# Reshaping a helical minibinder against chloramphenicol acetyltransferase

This site on bacterial chloramphenicol acetyltransferase poses a problem of mixed chemistry. Its strands and loops intersperse aromatic and aliphatic side chains with serines, asparagines and acidic residues. A helix lying across it must cover the greasy patches without leaving polar groups stranded away from water. The structures and binding effects described here, however plausible, were computed and not measured.

Target sequence: MEYKKFDINSWNRKEHFEHYRNLQCSFSLTSEIEITTFLQYLKENKYKFYSSIIYLISKLVNSTFEFRMSIKNNEIVTWDVLHPSYTIFHQKEETFSSIWSEYSDDKTIFFDEFEKDCTNYENNKSLFPKFNIPENHFNISCLPWIKYSGFNLNLPHLNDYFQPIITIGKYDKNENKIVLPVTIQIHHAVCDGFHVAKFINKLQEWCNEPEKYL

Starting binder: SDDLTEEEREEMMQFLMSMLFMLMIQYQILMSQAKDKGSPEYRREKRYLEREIREVQRQLREVAAQ

A model of the two together, with the target as the first chain:
């Protein structure tokens, strides 16, 4: 596990960070991402949606330092990499498990690991079937049967959990376009609405150019 | 009531799933942020979350069996 010390004293949000860290304040922003071009590209190239959207989100998280901030040994740090922890839905039981996969910038390696992990744990119905969730993780939850317009988790003990909690819903057709609801929930110490909006706008850009970014 | 309409069943399932997402995240926060995993406070919170998770899972099984 690799990380670097973060120089808080050179950051123009030092006072915001200290203030919101003390408040343990989080916020969420839900937006619709247009994925018509993305889905067409996946179909033409025989990519699966869930692994592809998780890869794309993970790649963007791993290019966004505010989403990789943490506290380690009482120091503010930035992780070199975050690994996705994501949900697997169990249709018969109508419940889910949370597993994780090692992130790689090489999509072939990531998709292979993702498929192996899903296959290895698809029949294990415990909530956390894959042990040893890395400290440097972030969360993607999926509500594959709900087209939602807003989503928020009421977390009573946020503490210093600075990694993003991302929720994706059911994509559906809207006026000749296909849209996916995406929610970013994050600790206000590390992000303002501007940073979350910038992340969402980049995700939209990347979904419009999947041949470049996937 | 012992009997749920189809709509009430779907709403209950969605509510319980959202609760389980919240508990899952809260458990991961505890495991990643705890400063002393040997402390009585840590162990009490861990047992509390594990109990709540099992209860929500139990309710999910009851609703799914209807």
């Amino acid at each position: 596990m690799e990380y670097k010390k973060f120089d808080i004293n050179s950051w123009n949000r030092k006072e915001h960070f200290e203030h919101y860290r003390n408040l343990q304040c989080s916020f969420s922003l839900t937006s619709e991402i247009e994925i018509t071009t993305f889905l067409q590209y996946l179909k033409e190239n025989k990519y699966k949606f869930y692994s592809s959207i998780i890869y794309l989100i993970s790649k963007l998280v791993n290019s966004t330092f505010e989403f990789r901030m943490s506290i380690k040994n009482n120091e503010i740090v930035t992780w070199d990499v975050l690994h996705p922890s994501y949900t697997i839905f169990h249709q018969k039981e109508e419940t889910f498990s949370s597993i994780w996969s090692e992130y790689s910038d090489d999509k072939t390696i990531f998709f292979d690991e993702f498929e192996k992990d899903c296959t290895n744990y698809e029949n294990n119905k415990s909530l956390f079937p894959k042990f040893n969730i890395p400290e440097n993780h972030f969360n993607i939850s999926c509500l594959p049967w709900i087209k939602y317009s807003g989503f928020n988790l009421n977390l009573p003990h946020l503490n210093d959990y600075f990694q993003p909690i991302i929720t994706i819903g059911k994509y559906d057709k809207n006026e000749n376009k296909i849209v996916l609801p995406v929610t970013i929930q994050i600790h206000h110490a590390v992000c303002d609405g501007f940073h979350v909006a910038k992340f969402i706008n980049k995700l939209q850009e990347w979904c419009n150019e999947p041949e470049k970014y996937l | 009531s012992d009997d749920l309409t189809e709509e009430e069943r779907e709403e209950m399932m969605q509510f319980l799933m959202s609760m389980l997402f919240m508990l899952m995240i809260q458990y991961q926060i505890l495991m990643s942020q705890a400063k002393d995993k040997g402390s009585p406070e840590y162990r009490r919170e861990k047992r509390y979350l594990e109990r709540e998770i099992r209860e929500v899972q139990r309710q999910l099984r009851e609703v799914a069996a209807q």

The 66-residue binder began with its first helix across the site. Its Met17, Leu20, Phe21 and Met24 surrounded target Phe96, and its Arg9 formed a salt bridge with target Glu94. The second helix contributed Ile53, against target Leu127. Each step was made on the current lead and compared with it, and swaps were kept only when predicted binding improved.

## Step 1: S18I/F21L

In the first helix, binder Ser18 grazed target Phe151 and Leu153, while binder Phe21 lay against target Phe96, Ser141, Leu143 and Leu153. Predicted binding improved with these swaps, and both were kept. The new Ile18 reached target Ile146, and Leu21 retained target Phe96 and Ser141. Isoleucine probably suited these nonpolar surroundings better than serine, and leucine may have fitted more easily than a ring, though neither was tested alone.

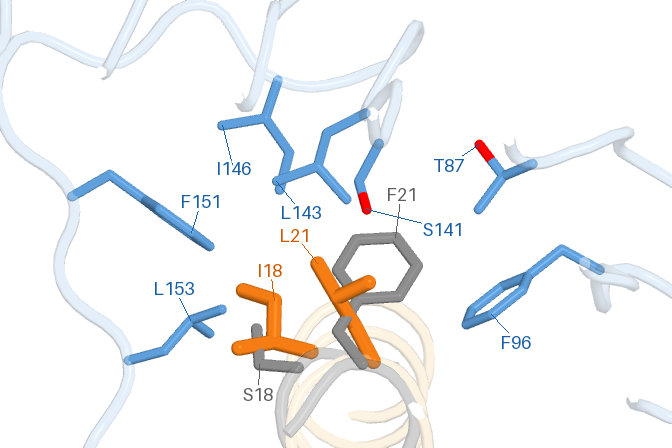
F21L and S18I near target Phe96, Ser141, Ile146 and Leu153, with old side chains gray, new ones orange and target residues blue. Here and below, any dashes link polar atoms that lie close in one sampled model; the text goes by what most predictions agree on, which may be fewer bonds.

## Step 2: R9L/K35P

Binder Arg9 paired with target Glu94, whereas Lys35, in the binder's loop, had no lasting partner. Predicted affinity was lower. Neither new residue engaged the target, and binder Ile25, Gln26 and Ser32 also lost contacts. Removing the salt bridge was the likeliest cost, although proline may have altered the loop.

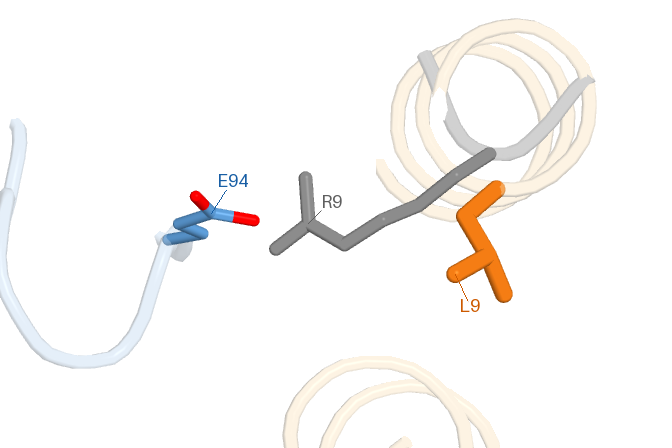
R9L beside target Glu94.

## Step 3: E45D/A64F

In the binder's second helix, Glu45 brushed target His157 and Ala64 brushed target Glu94. The pair reduced predicted binding. Asp45 made no stable contact, and Phe64 settled against target Glu94, which lost its links to binder Arg9 and Met13. The ring may have displaced a better partner for that carboxylate.

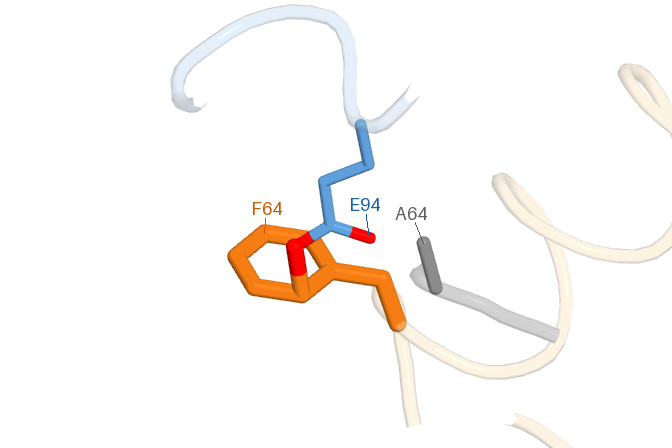
A64F beside target Glu94.

## Step 4: M17N/Q28N

Binder Met17 rested against target Phe89 and Trp145. Binder Gln28 touched target Phe128 and hydrogen-bonded to Ser85, Ser98 and Asn139. Predicted affinity was higher, and this design became the current lead.

Asn17 hydrogen-bonded to target Thr95 and the Glu94 backbone while touching Phe96 and Trp145. Asn28 kept the bond to target Asn139 and met Ile133 and His137. A short amide at 17 plausibly satisfied polar groups on the strand that methionine could not, but the two swaps share the credit.

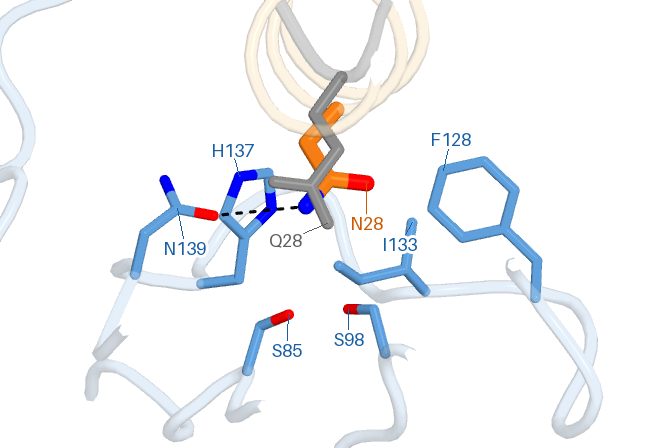
Q28N among target Ser85, Ser98, Phe128, Ile133, His137 and Asn139.

## Step 5: M22Y/I25L/I53L

Binder Met22 lay along the target loop from Leu153 to Leu155, Ile25 met target Leu155 and Ile165, and Ile53 met target Leu127. Predicted binding was sharply reduced. Tyr22 bonded to the target Asn154 backbone but left Leu153, and both leucines kept their predecessors' partners. Binder Ile18 and Leu20 lost hydrophobic contacts, suggesting that the changed shapes unsettled the helix.

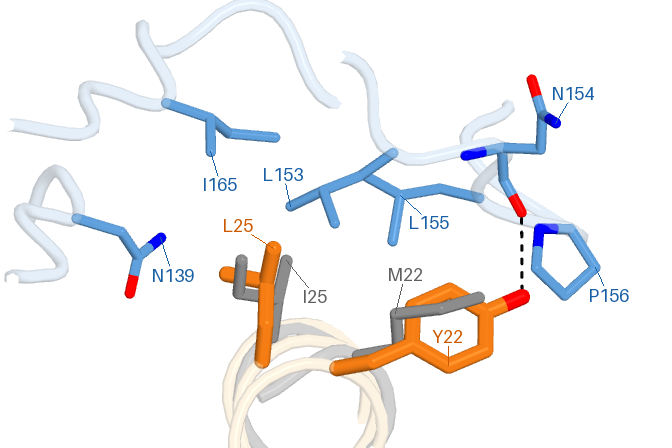
I25L and M22Y near target Leu153, Asn154, Leu155 and Ile165.

## Step 6: L21R/M24E/I25L

All three positions lay mid-interface: binder Leu21 against target Phe96, Ser141 and Leu153, Met24 against target Ser98 and Phe128, and Ile25 against target Leu155 and Ile165. The result was a much lower predicted affinity. Arg21 hydrogen-bonded to target Ser141, Glu24 did so to target Ser98, and Leu25 added target Asn139. Serine hydroxyls probably could not repay the cost of stripping water from charged groups among aromatic rings.

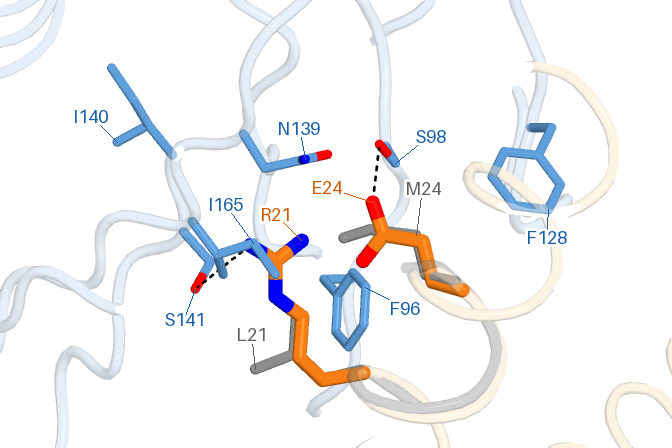
L21R and M24E near target Phe96, Ser98, Phe128 and Ser141.

## Step 7: M22E/M24A/Y42F

Binder Met22 followed target Leu153, Asn154 and Leu155, and Met24 touched target Ser98 and Phe128. Tyr42, in the binder's second helix, had no regular target contact. Together the swaps improved predicted binding, and all were carried forward.

Glu22 kept methionine's partners and added a hydrogen bond to the target Asn154 backbone. Ala24 sat against target Leu127 and Phe128, while Phe42 stayed out of the interface. Elsewhere, binder Gln33 bonded to the target Glu135 backbone, and binder Asn28 gained Phe128 but lost its bond to Asn139. Alanine may have let the helix settle more comfortably, though no single swap was isolated.

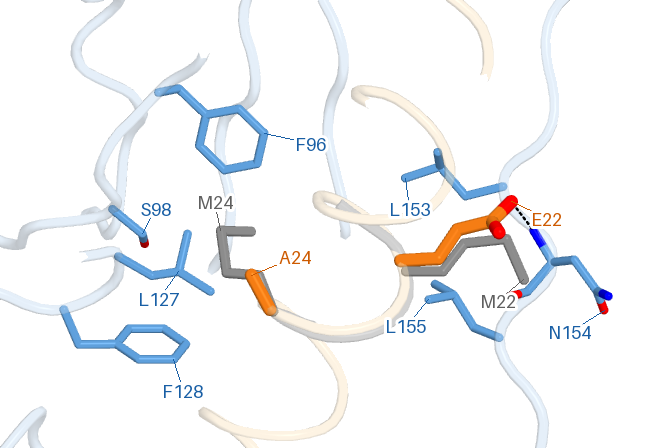
M24A and M22E near target Leu127, Phe128 and the Leu153 to Leu155 loop.

## Step 8: R9T/E22K/I29L

Binder Arg9 held the salt bridge to target Glu94, Glu22 lined the target's Leu153 to Leu155 loop, and Ile29 touched target Tyr161. Predicted binding was greatly reduced. Thr9 found no partner, Lys22 kept the backbone bond but lost target Leu153, and Leu29 stayed on target Tyr161. As in step 2, the missing salt bridge was a likely cost, perhaps compounded by poorer coverage of the loop.

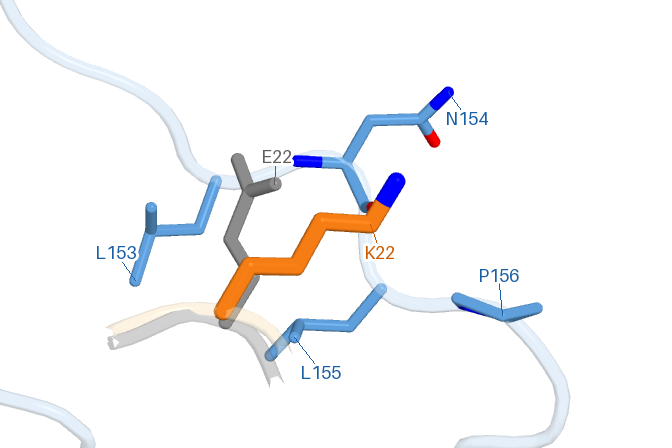
E22K beside target Leu153, Asn154, Leu155 and Pro156.

## Step 9: N17W/L20A/A24V

Binder Asn17 bonded to target Glu94 and Thr95, Leu20 spanned target Phe96 and Leu127, and Ala24 touched target Leu127 and Phe128. Predicted affinity came out far lower. Trp17 spread across target Phe89, Phe96, Leu143 and Trp145 and bonded to the Cys142 backbone, but gave up asparagine's hydrogen bonds. Ala20 lost target Leu127, while Val24 added target Phe96 and Ser98. The extra bulk at 17 and 24 may have crowded the interface rather than filled it.

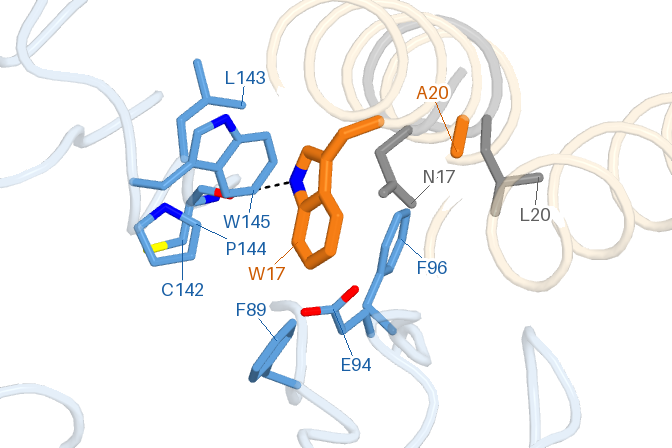
N17W and L20A near target Phe89, Glu94, Phe96, Cys142 and Trp145.

## Step 10: I25F/I53Q

Binder Ile25 nestled among target Asn139, Leu155 and Ile165, and Ile53 leaned on target Leu127. These swaps left predicted affinity lower. Phe25 reached target Ser141 and Leu153 but left Leu155, while Gln53 remained against target Leu127. The ring probably fitted less well than isoleucine, and an amide offered a poorer surface for the target's leucine.

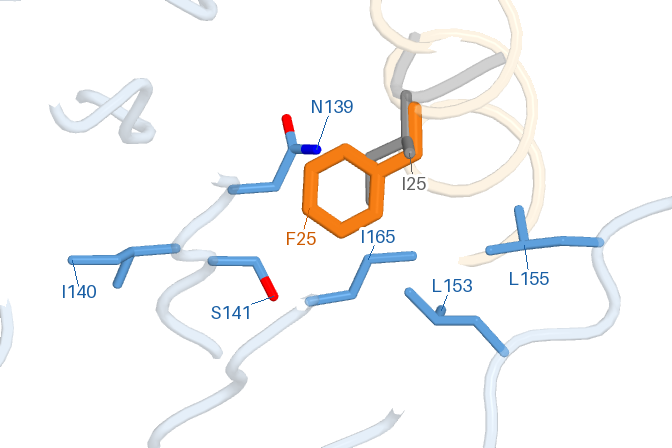
I25F among target Asn139, Ser141, Leu153, Leu155 and Ile165.

## Step 11: Q26E/Q33R

Binder Gln26 touched target Pro156, and Gln33 met target Tyr161 and the Glu135 backbone. Predicted binding was essentially unchanged, so the current lead stayed. Glu26 touched target Leu155 and hydrogen-bonded to both the side chain and backbone of His157. Arg33 only skimmed target Leu158, Asp160 and Tyr161. A gain at one position may have offset a loss at the other.

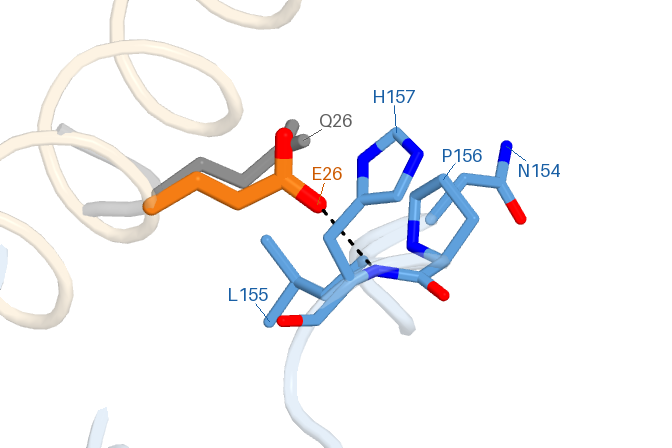
Q26E beside target Leu155, Pro156 and His157.

## Step 12: E22R/L60F

Binder Glu22 lay along the target loop and bonded to its Asn154 backbone, while second-helix Leu60 just reached target Glu94 and Thr95. Here predicted binding was reduced. Phe60 made fuller contact with those two residues, but Arg22 only grazed the loop and lost the bond. Weaker engagement of that loop was a plausible cause.

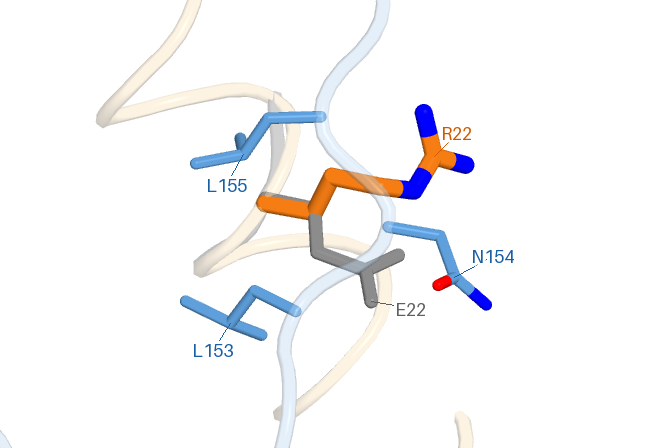
E22R beside target Leu153, Asn154 and Leu155.

## Step 13: E22W/I25F/S32A

Binder Glu22 and Ile25 both touched target Leu155, among other neighbours, and Ser32 lightly met target Ile133, Pro134, Glu135 and His137. Predicted affinity was much lower. Trp22 kept the target Asn154 backbone bond and reached Pro156, Phe25 moved onto target Leu153, and Ala32 met target Tyr161. Neither ring held target Leu155, suggesting that they fitted the loop poorly together.

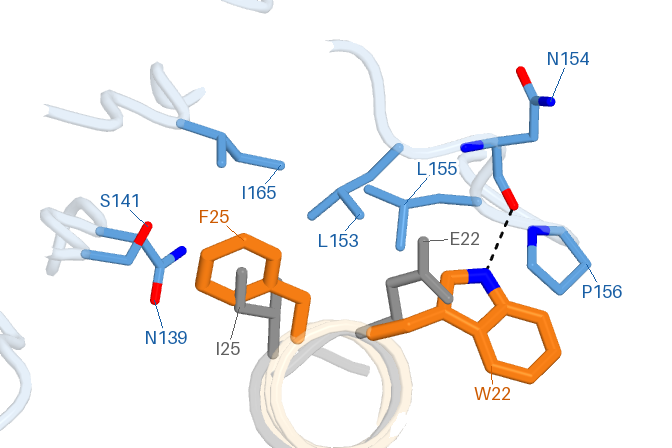
I25F and E22W near target Asn139, Leu153, Leu155, Pro156 and Ile165.

## Step 14: N17Q/N28Q

Binder Asn17 bonded to target Thr95 and the Glu94 backbone, and Asn28 rested on target Phe128 and Ile133. Lengthening both amides reduced predicted binding. Gln17 kept the backbone bond but lost target Thr95. Gln28 retained its neighbours and added bonds to target Ser85 and Ser98, while binder Gln33 lost its bond to target Glu135. Asparagine's shorter reach probably mattered, with the contacts pointing more clearly to position 17.

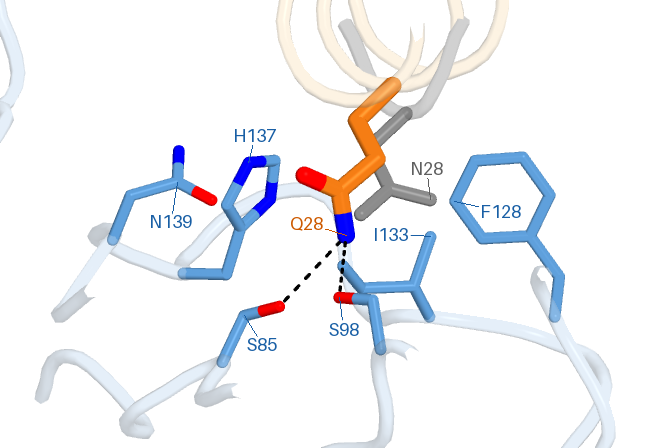
N28Q among target Ser85, Ser98, Phe128 and Ile133.

## Step 15: L20V/I29L/K35N

Binder Leu20 bridged target Phe96 and Leu127, Ile29 touched target Tyr161, and Lys35 brushed target Asn74. Lower predicted affinity followed. Val20 kept both partners, Leu29 added target Leu158, and Asn35 had no stable contact. Those changes explain little, but binder Asn17 also lost target Thr95, hinting at a shift in the helix.

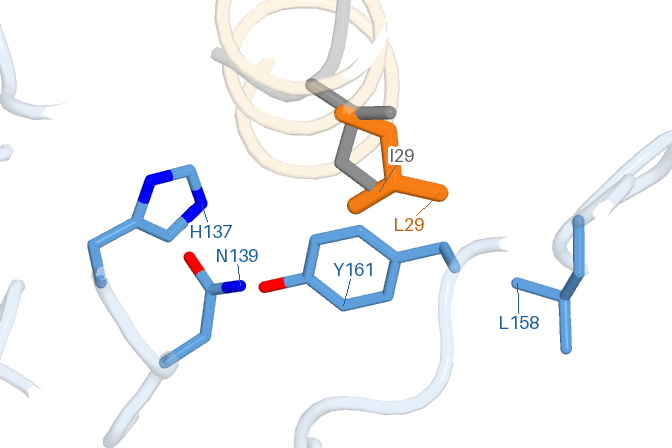
I29L near target Leu158 and Tyr161.

## Step 16: M13F/Q26H

Binder Met13 lay against target Glu94, and Gln26 against target Pro156. Predicted binding was reduced by the pair. Phe13 added target Phe89 and Trp145, and His26 touched target Leu155 and bonded to the Pro156 backbone. Binder Gln33 lost its bond to target Glu135, but the contacts gave no clear explanation.

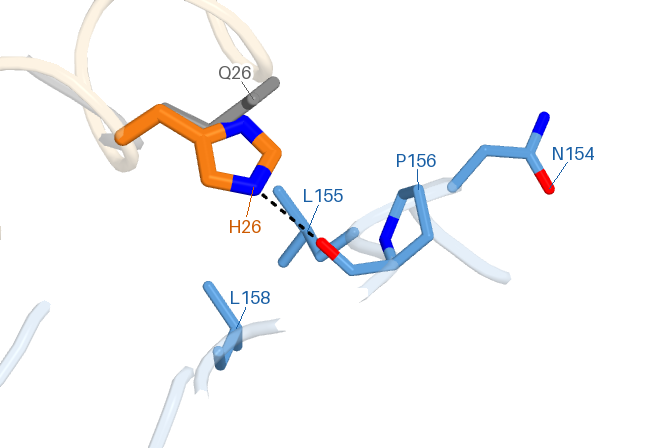
Q26H beside target Leu155, Pro156 and Leu158.

## The resulting design

The best design came from step 7 and carried M17N/S18I/F21L/M22E/M24A/Q28N/Y42F. Its predicted affinity was far higher than the starting binder's, and its interface was modelled with confidence.

Final binder: SDDLTEEEREEMMQFLNIMLLELAIQYNILMSQAKDKGSPEFRREKRYLEREIREVQRQLREVAAQ

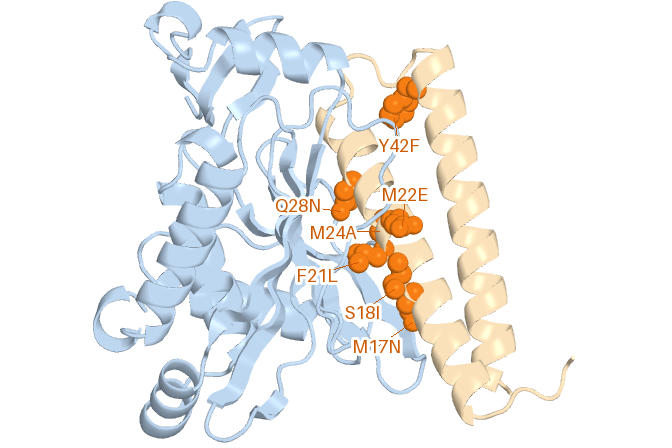
The whole final complex, with the target pale blue, the binder pale orange and side chains that differ from the start as orange spheres.

## What this target wants

The predictions favored a compact nonpolar centre on the binder's first helix: Leu20 and Leu21 against target Phe96, a small Ala24 against target Leu127 and Phe128, and Ile25 against target Leu155 and Ile165. Binder Ile29 on target Tyr161 and Ile53 on target Leu127 extended that surface.

Around it, they favored polar side chains with the appropriate reach: binder Arg9 for target Glu94, Asn17 for target Thr95 and the Glu94 backbone, Glu22 along the target's Leu153 to Leu155 loop, and a short Asn28 beside target Phe128 and Ile133. Binder positions 26 and 33 tolerated a joint change to charged residues.

They disfavored losing the Glu94 salt bridge, placing charges at binder positions 21 and 24, shrinking 20, replacing isoleucine at 25, putting basic residues at 22, and adding rings at 17 or 22. Every swap came with others, so these preferences remain inferences. Added contacts often accompanied lower predicted affinity, suggesting that fit mattered more here than coverage.